# Mutating a minibinder against a STAS/SEC14 domain protein

The target is a STAS/SEC14 domain-containing protein from Cyanobacteriota, possibly a single domain of it.

Target sequence: MIEYRNNPNNNIVEISVEGKITEADFDHVIAQLKADIEKHGKLRILEEIRSFTGIDPIALWKDVRFGFAHVNDFTHAAVVADAKWMRTFAEAVSSVLSVEVKAFEASQIEAARTWLMNI

The starting minibinder, 67 residues long: SKETVKKLLKAAVKSGGPFAPFIAYDVVKRMEEDPLSDEELEEALEEASGDPEVAKKLAKALREHPQ

Predicted starting complex, target first:
């Protein structure tokens, strides 16, 4: 399941993931991301991972394609998760990309929002 | 297979951005069935990232996955 939140007055979007990502979940989120990219240009994104148990194989490969096509459409990403290895992995990947990634614990979601707001 | 694991690692690093953690989770689950040695993991990540220090950080993160 993926929840998508945007704000018409800024370029900040939020997603919240719980459980398994299906192809339908991914297609819905990608359509909304593309619309917000078209409207605002580059985005700042908050990713809240409440729980994650897997991803549909088709959604996985669509995610790979989306990432290559849109790597320059994101400037900042806040990753909110309790899994330390996910946080560490996300921050290390940012060192080879143009996206600035900052990781937060699940209890720090408001700090993540504040960080994205003050850029 | 080890080759599927290596392909997904490369995708996680090279497609990048906010969706890399989801690909990384799938890689970790696949490594439970088709484990890479520490050397194989770092070599694949170095090939993907182009930086041996980034590869070490990524390998450390993946090895910290809870038992």
């Amino acid at each position: 399941m993926i929840e998508y939140r945007n704000n018409p007055n800024n370029n900040i979007v939020e997603i919240s993931v719980e459980g398994k990502i299906t192809e339908a979940d991914f297609d819905h989120v990608i359509a909304q991301l593309k619309a917000d990219i078209e409207k605002h240009g580059k985005l700042r994104i908050l990713e809240e991972i409440r729980s994650f148990t897997g991803i549909d194989p088709i959604a996985l490969w669509k995610d790979v394609r989306f990432g290559f096509a849109h790597v320059n459409d994101f400037t900042h990403a806040a990753v909110v998760a309790d899994a330390k290895w996910m946080r560490t992995f996300a921050e290390a990947v940012s060192s080879v990309l143009s996206v600035e990634v900052k990781a937060f614990e699940a209890s720090q979601i408001e700090a993540a929002r504040t960080w994205l707001m003050n850029i | 297979s080890k080759e599927t694991v290596k392909k997904l690692l490369k995708a996680a690093v090279k497609s990048g951005g906010p969706f890399a953690p989801f690909i990384a989770y799938d890689v970790v689950k696949r490594m439970e069935e088709d484990p890479l040695s520490d050397e194989e993991l770092e070599e694949a990540l170095e090939e993907a990232s182009g930086d041996p220090e980034v590869a070490k950080k990524l390998a450390k993160a993946l090895r910290e996955h809870p038992q």

The site is largely hydrophobic. It includes target strand residues I15, V17 and I49, loop residues I21 and F52, and two helical stretches, one bearing L60, D63, V64 and F68, the other W85, M86 and F89.

Every structure here, and every verdict on binding, is computed rather than measured. Each mutant is made from the best design so far, the incumbent, and compared with it.

## A12F

Q: Binder A12, in helix 1, rests against target F89. If I introduce A12F, does predicted binding go down?

A: Yes, it drops, and the starting design remains the incumbent. The mutant cannot be placed reliably on the target. A phenyl ring may simply not fit where a methyl group meets target F89.

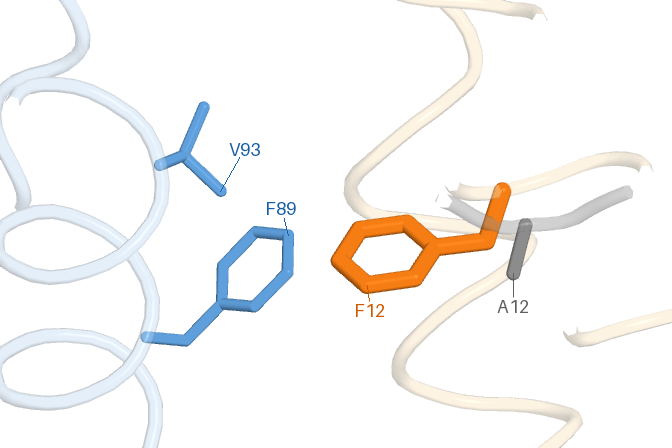
A12F beside target F89 and V93, with the old side chain gray, the new one orange and target residues blue. The close-ups each come from a single predicted structure, whose polar contacts are dashed; the text goes by what most predictions agree on, which may be fewer bonds.

## F22Y

Q: Binder F22, in helix 2, sits among target V17, I21, I49 and F52. Is F22Y predicted to weaken or strengthen binding?

A: Strengthen, and this mutant becomes the incumbent. Tyrosine keeps the same partners, while binder I23 gains contact with target V64. The ring probably preserves the hydrophobic fit, but the contacts show no specific role for the hydroxyl.

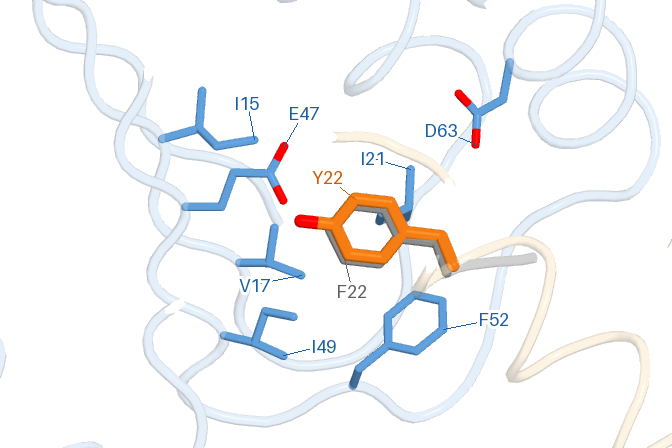
F22Y among target V17, I21, E47, I49 and F52.

## Y22G and I23V

Q: In helix 2, binder Y22 meets target V17, I21, I49 and F52, and binder I23 meets target L60, D63 and V64. Is Y22G with I23V worth synthesizing if my goal is tighter binding?

A: No, it is predicted to bind far worse, so the incumbent stays. No dependable complex emerges. Glycine removes the ring and tends to destabilize helices, while valine shortens the neighboring side chain, so both may contribute.

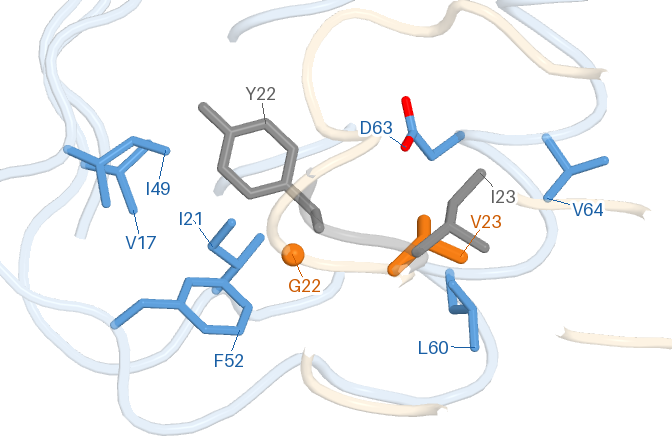
Y22G and I23V with target V17, I21, I49, F52, L60 and V64.

## Y22G and G50D

Q: Binder Y22 occupies that same hydrophobic cluster, whereas binder G50, in a loop, has no consistent target partner. Would you keep or drop Y22G paired with G50D?

A: Drop it; predicted binding suffers badly. The binder's position is again uncertain. Y22G is common to both large losses, making the missing ring the likeliest cause, although it is not tested alone.

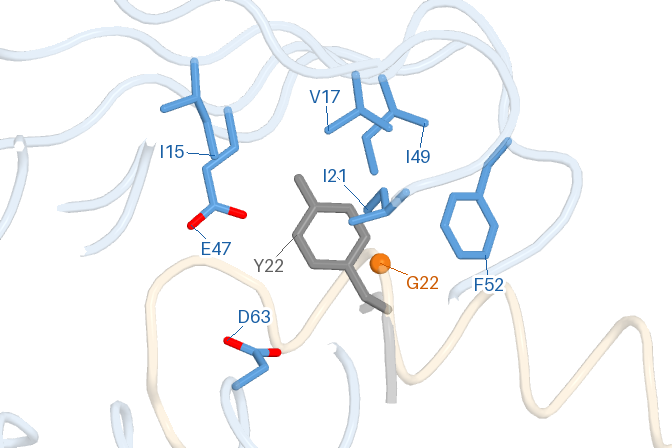
Y22G surrounded by target V17, I21, I49 and F52.

## A61L

Q: Binder A61, in helix 4, lies against target T88 and F89. Tighter or looser binding after A61L?

A: Looser, by prediction, and the incumbent stands. The model settles on no clear arrangement. As at binder position 12, alanine may allow a close approach to target F89 that a larger side chain obstructs.

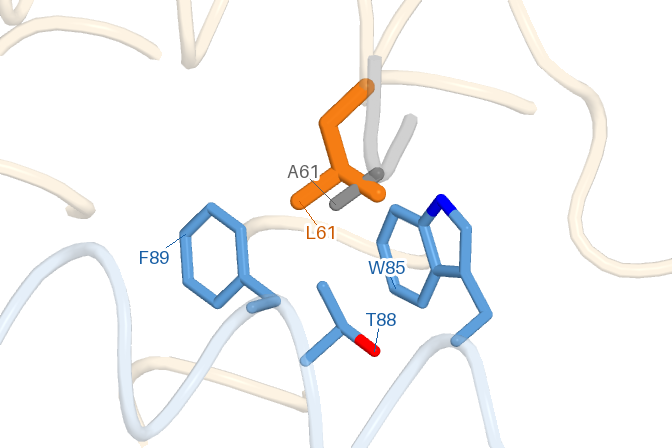
A61L next to target W85, T88 and F89.

## L8V and E64K

Q: Binder L8, in helix 1, touches target L60, and binder E64, in helix 4, grazes target W85. Does the mutant with L8V and E64K lose affinity?

A: Yes, computed affinity falls, and neither mutation is kept. With no trustworthy complex, the cause is open. Valine may fall short of target L60, or the new lysine may be repelled by target K84.

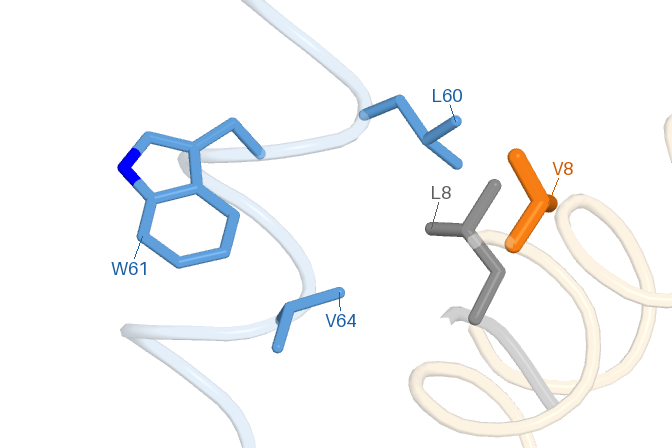
L8V near target L60, W61 and V64.

## K14R

Q: Binder K14, in helix 1, leans on target F68. So if I introduce K14R, does binding go down?

A: No, predicted binding holds about steady, and the incumbent keeps its lysine. Arginine also contacts target F68. Both residues offer a long aliphatic stem with a positive tip, which probably makes them interchangeable here.

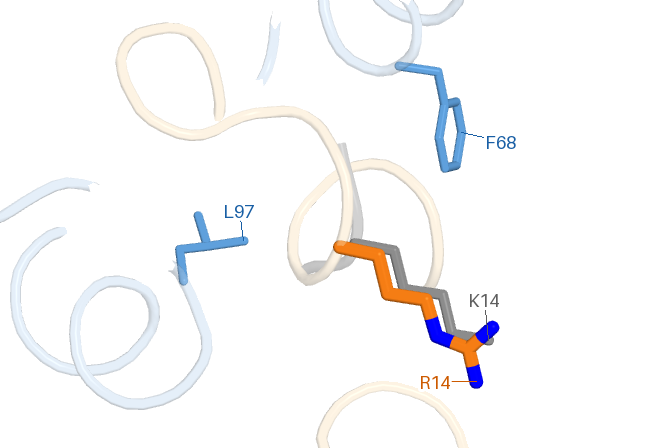
K14R alongside target F68 and L97.

## P21I and E64I

Q: Binder P21, in helix 2, only brushes target I49, as binder E64 does target W85. Do P21I and E64I together weaken or strengthen binding?

A: Neither; modelled binding is about the same, and the incumbent stays. Binder I21 reaches target I49, M86 and F89, and binder I64 settles on target W85. Binder P18 and F19 also pick up target F66 and V29, respectively. The contacts do not explain why this extra packing brings no gain.

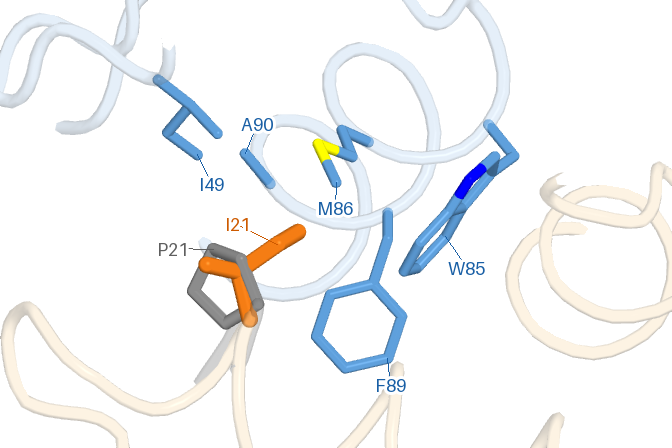
P21I facing target I49, M86 and F89.

## R30W

Q: Binder R30, in helix 2, makes glancing contact with target L60. Is R30W worth synthesizing for tighter binding?

A: No, it is expected to bind worse and is set aside. How it would dock is unclear. A flexible, charged residue may suit this edge of the interface better than a rigid, bulky indole.

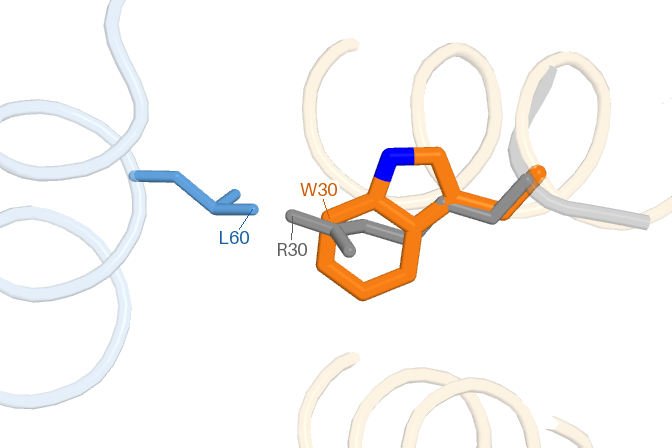
R30W beside target L60.

## F19Y and L62K

Q: Binder loop residue F19 nestles against target I15, L33, D63 and F66, while binder L62, in helix 4, touches target W85 and F89. Would you keep or drop F19Y with L62K?

A: Drop it; computed binding suffers greatly. No convincing bound structure results. Both mutations put polar groups into mostly hydrophobic surroundings, where shedding water is costly, so either could be responsible.

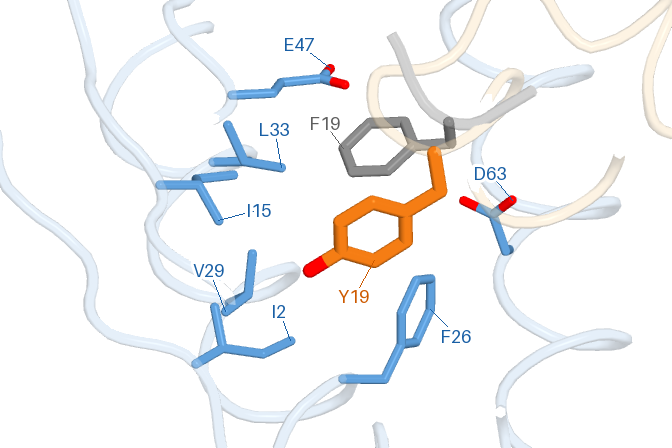
F19Y amid target I15, F26, L33 and D63.

## L58F

Q: Binder L58, in helix 4, contacts target F89 and A92. Tighter or looser after L58F?

A: Much looser, the prediction says, so the incumbent holds. The mutant finds no well-defined seat on the target. Since both side chains are hydrophobic, size or shape is the likely problem: the ring may wedge the facing helices apart.

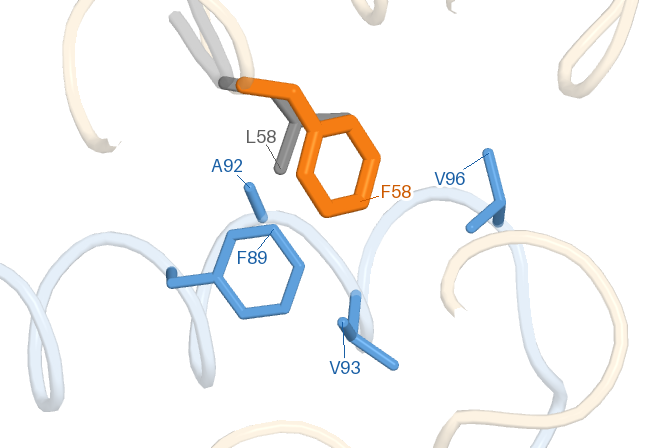
L58F opposite target F89, A92, V93 and V96.

## V28Y and P66M

Q: Binder V28, in helix 2, skims target W85, and binder loop residue P66 rests on the same tryptophan. Does combining V28Y and P66M cost affinity?

A: Yes, predicted affinity is lost, and both are discarded. The complex is too uncertain to yield contacts. Tyrosine might crowd target W85, or losing proline might loosen the binder's tail.

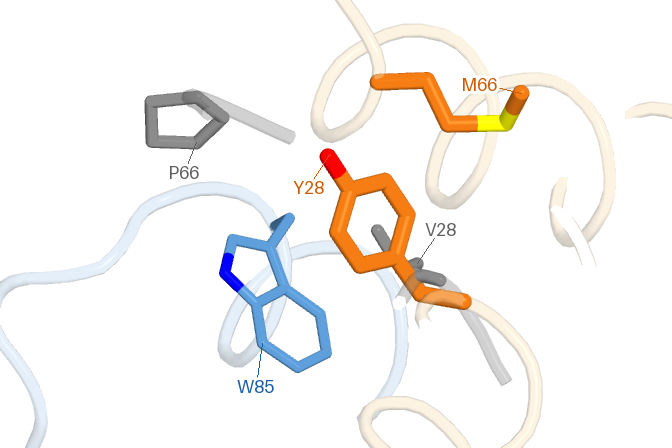
V28Y and P66M around target W85.

## P21L and V28L

Q: In helix 2, binder P21 and V28 make only marginal contact with target I49 and W85, respectively. Do P21L and V28L weaken or strengthen binding?

A: They strengthen predicted binding, giving a new incumbent. Binder L21 engages target V79, M86 and F89, and binder L28 now sits against target W85. Leucine favors helices and plausibly fills spare room at both sites. Neither mutation can take sole credit, and the earlier P21I mutant shows that added contacts need not pay off.

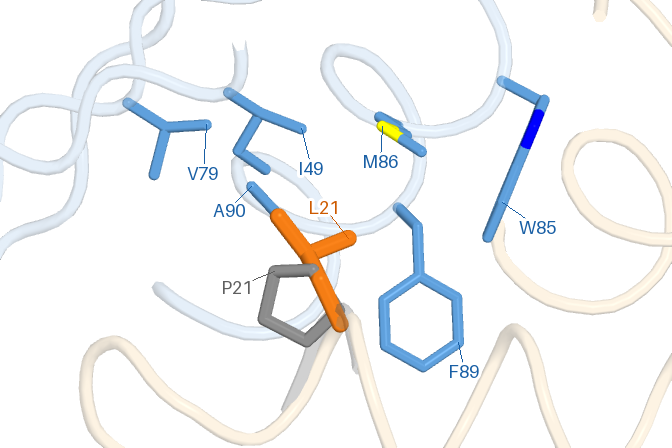
P21L with target I49, V79, M86 and F89.

## Y22F and L58A

Q: Binder Y22 still meets target V17, I21, I49 and F52, and binder L58 meets target F89 and A92. Is Y22F with L58A worth synthesizing for tighter binding?

A: Yes, likely worth it: predicted binding improves, and this becomes the incumbent. Binder F22 keeps the same partners, and binder A58 touches only target F89. Binder A12 gains target F89 and binder L21 gains target I49 and A90, while binder S15 loses target F68.

Because tyrosine earlier beat phenylalanine, L58A is the more plausible source of the gain, perhaps by letting the binder settle closer. No mutant isolates it, however, and the preference at binder position 22 may depend on context.

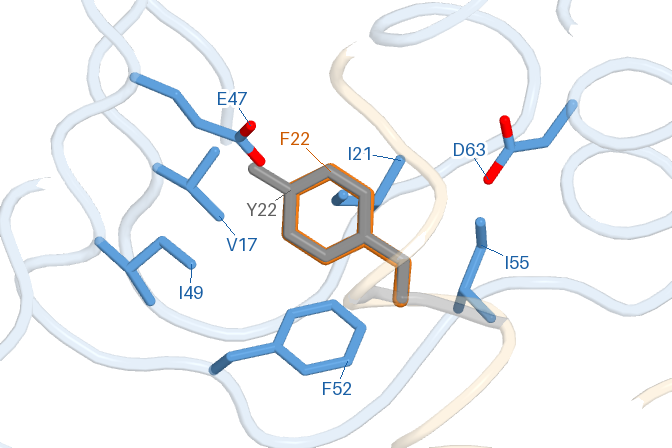
Y22F among target V17, I21, I49 and F52.

## K14L and D26I

Q: Binder K14 lies along target F68, and binder D26, in helix 2, touches target L60. Tighter or looser after K14L with D26I?

A: Far looser in the model, so both charged residues stay. No reliable binding mode appears. Although their partners are hydrophobic, these positions may be partly exposed to water, where charged tips are useful. The two effects cannot be separated.

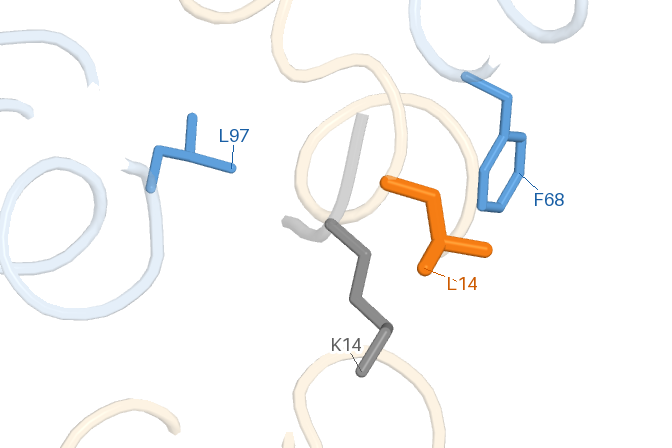
K14L near target F68 and L97.

## L8N and F19H

Q: Binder L8 contacts target L60 and W61, and binder F19 contacts target I15, F26, L33, D63 and F66. Does the mutant carrying L8N and F19H lose affinity?

A: Yes, modelled affinity declines, and the incumbent remains. Binder N8 has no lasting target contact. Binder H19 hydrogen-bonds to target D63 and touches F66 and G67, but gives up I15, F26 and L33. Elsewhere, binder Y25 gains a hydrogen bond to the backbone of target T53, and binder I23 loses target D63. The new hydrogen bonds apparently fail to repay the lost hydrophobic packing.

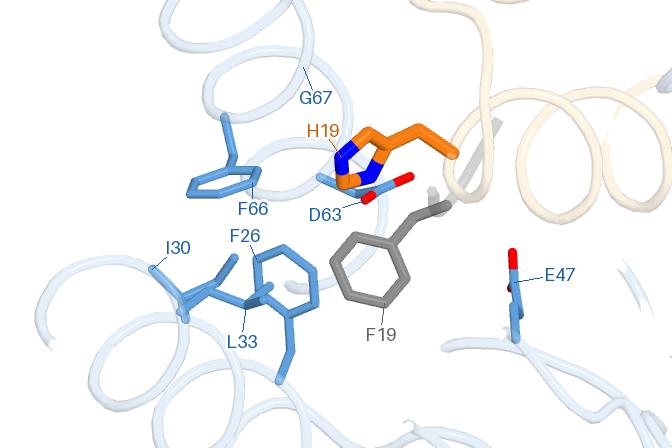
F19H with target F26, L33, D63, F66 and G67.

## H65F

Q: Binder H65, in the loop after helix 4, rests on target W85. If I introduce H65F, does binding go down?

A: No, predicted binding goes up, and the mutant takes over as incumbent. Binder F65 keeps the contact with target W85, though binder A61 loses its own. A less polar ring is probably a better partner for the broad indole surface.

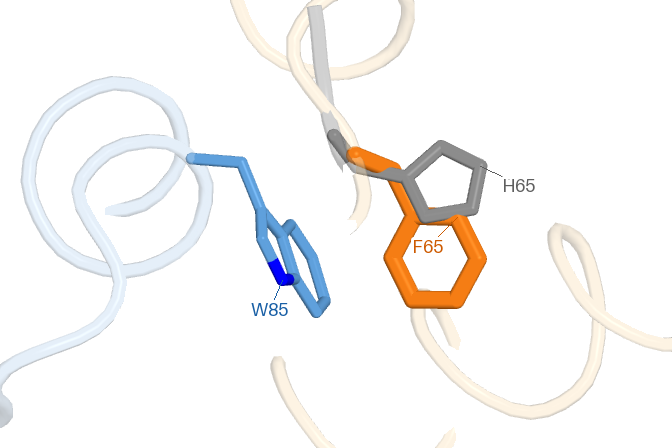
H65F against target W85.

## L62F and Q67T

Q: Binder L62 touches target W85 and F89, and the binder's terminal Q67 forms a backbone-to-backbone hydrogen bond with target K84. Would you keep or drop L62F with Q67T?

A: Drop it; predicted binding falls sharply. Binder F62 retains target F89 but loses W85, and binder T67 has no persistent contact. Farther away, binder L8 loses target L60 and binder F19 loses target F66. The larger ring may shift the whole binder, though the lost hydrogen bond could also matter.

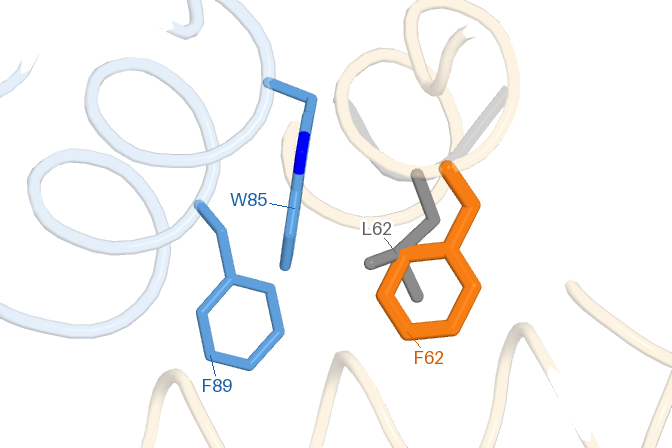
L62F beside target W85 and F89.

## The resulting design and what the target wants

The best design overall carries P21L, V28L, L58A and H65F, with phenylalanine restored at position 22. It is predicted to bind far better than the starting design, and its interface is modelled with confidence.

Final sequence: SKETVKKLLKAAVKSGGPFALFIAYDVLKRMEEDPLSDEELEEALEEASGDPEVAKKAAKALREFPQ

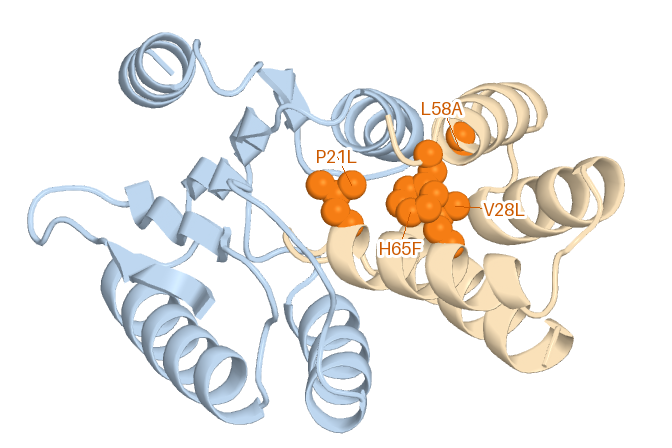
The whole final complex, with the target pale blue, the binder pale orange and side chains that differ from the start as orange spheres.

The predictions favor a hydrophobic center built on binder positions 19 to 23. Phenylalanine at 19 reaches target I15, F26 and L33, and either phenylalanine or tyrosine at 22 meets target V17, I21, I49 and F52. Binder L21 spans target I49, M86 and F89, while binder I23 and L8 cover the area around target L60. Binder Y25 contacts target F52 and W85, but its importance is untested.

Around target W85, the predictions favor leucines at binder positions 28 and 62 and phenylalanine at 65. Facing target F89, they favor small residues, with alanine at binder positions 12, 58 and 61. At the rim, binder position 14 accepts lysine or arginine, and in the final model binder E64 forms a salt bridge with target K84, whose backbone hydrogen-bonds to that of binder Q67.

The predictions disfavor extra bulk at binder positions 12, 58 and 61, and tryptophan at 30. With less certainty, because the evidence comes from paired mutations, they also argue against removing the ring at 22, putting polar groups at 8, 19 or 62, placing aromatic rings at 28 or 62, and making 14 and 26 hydrophobic.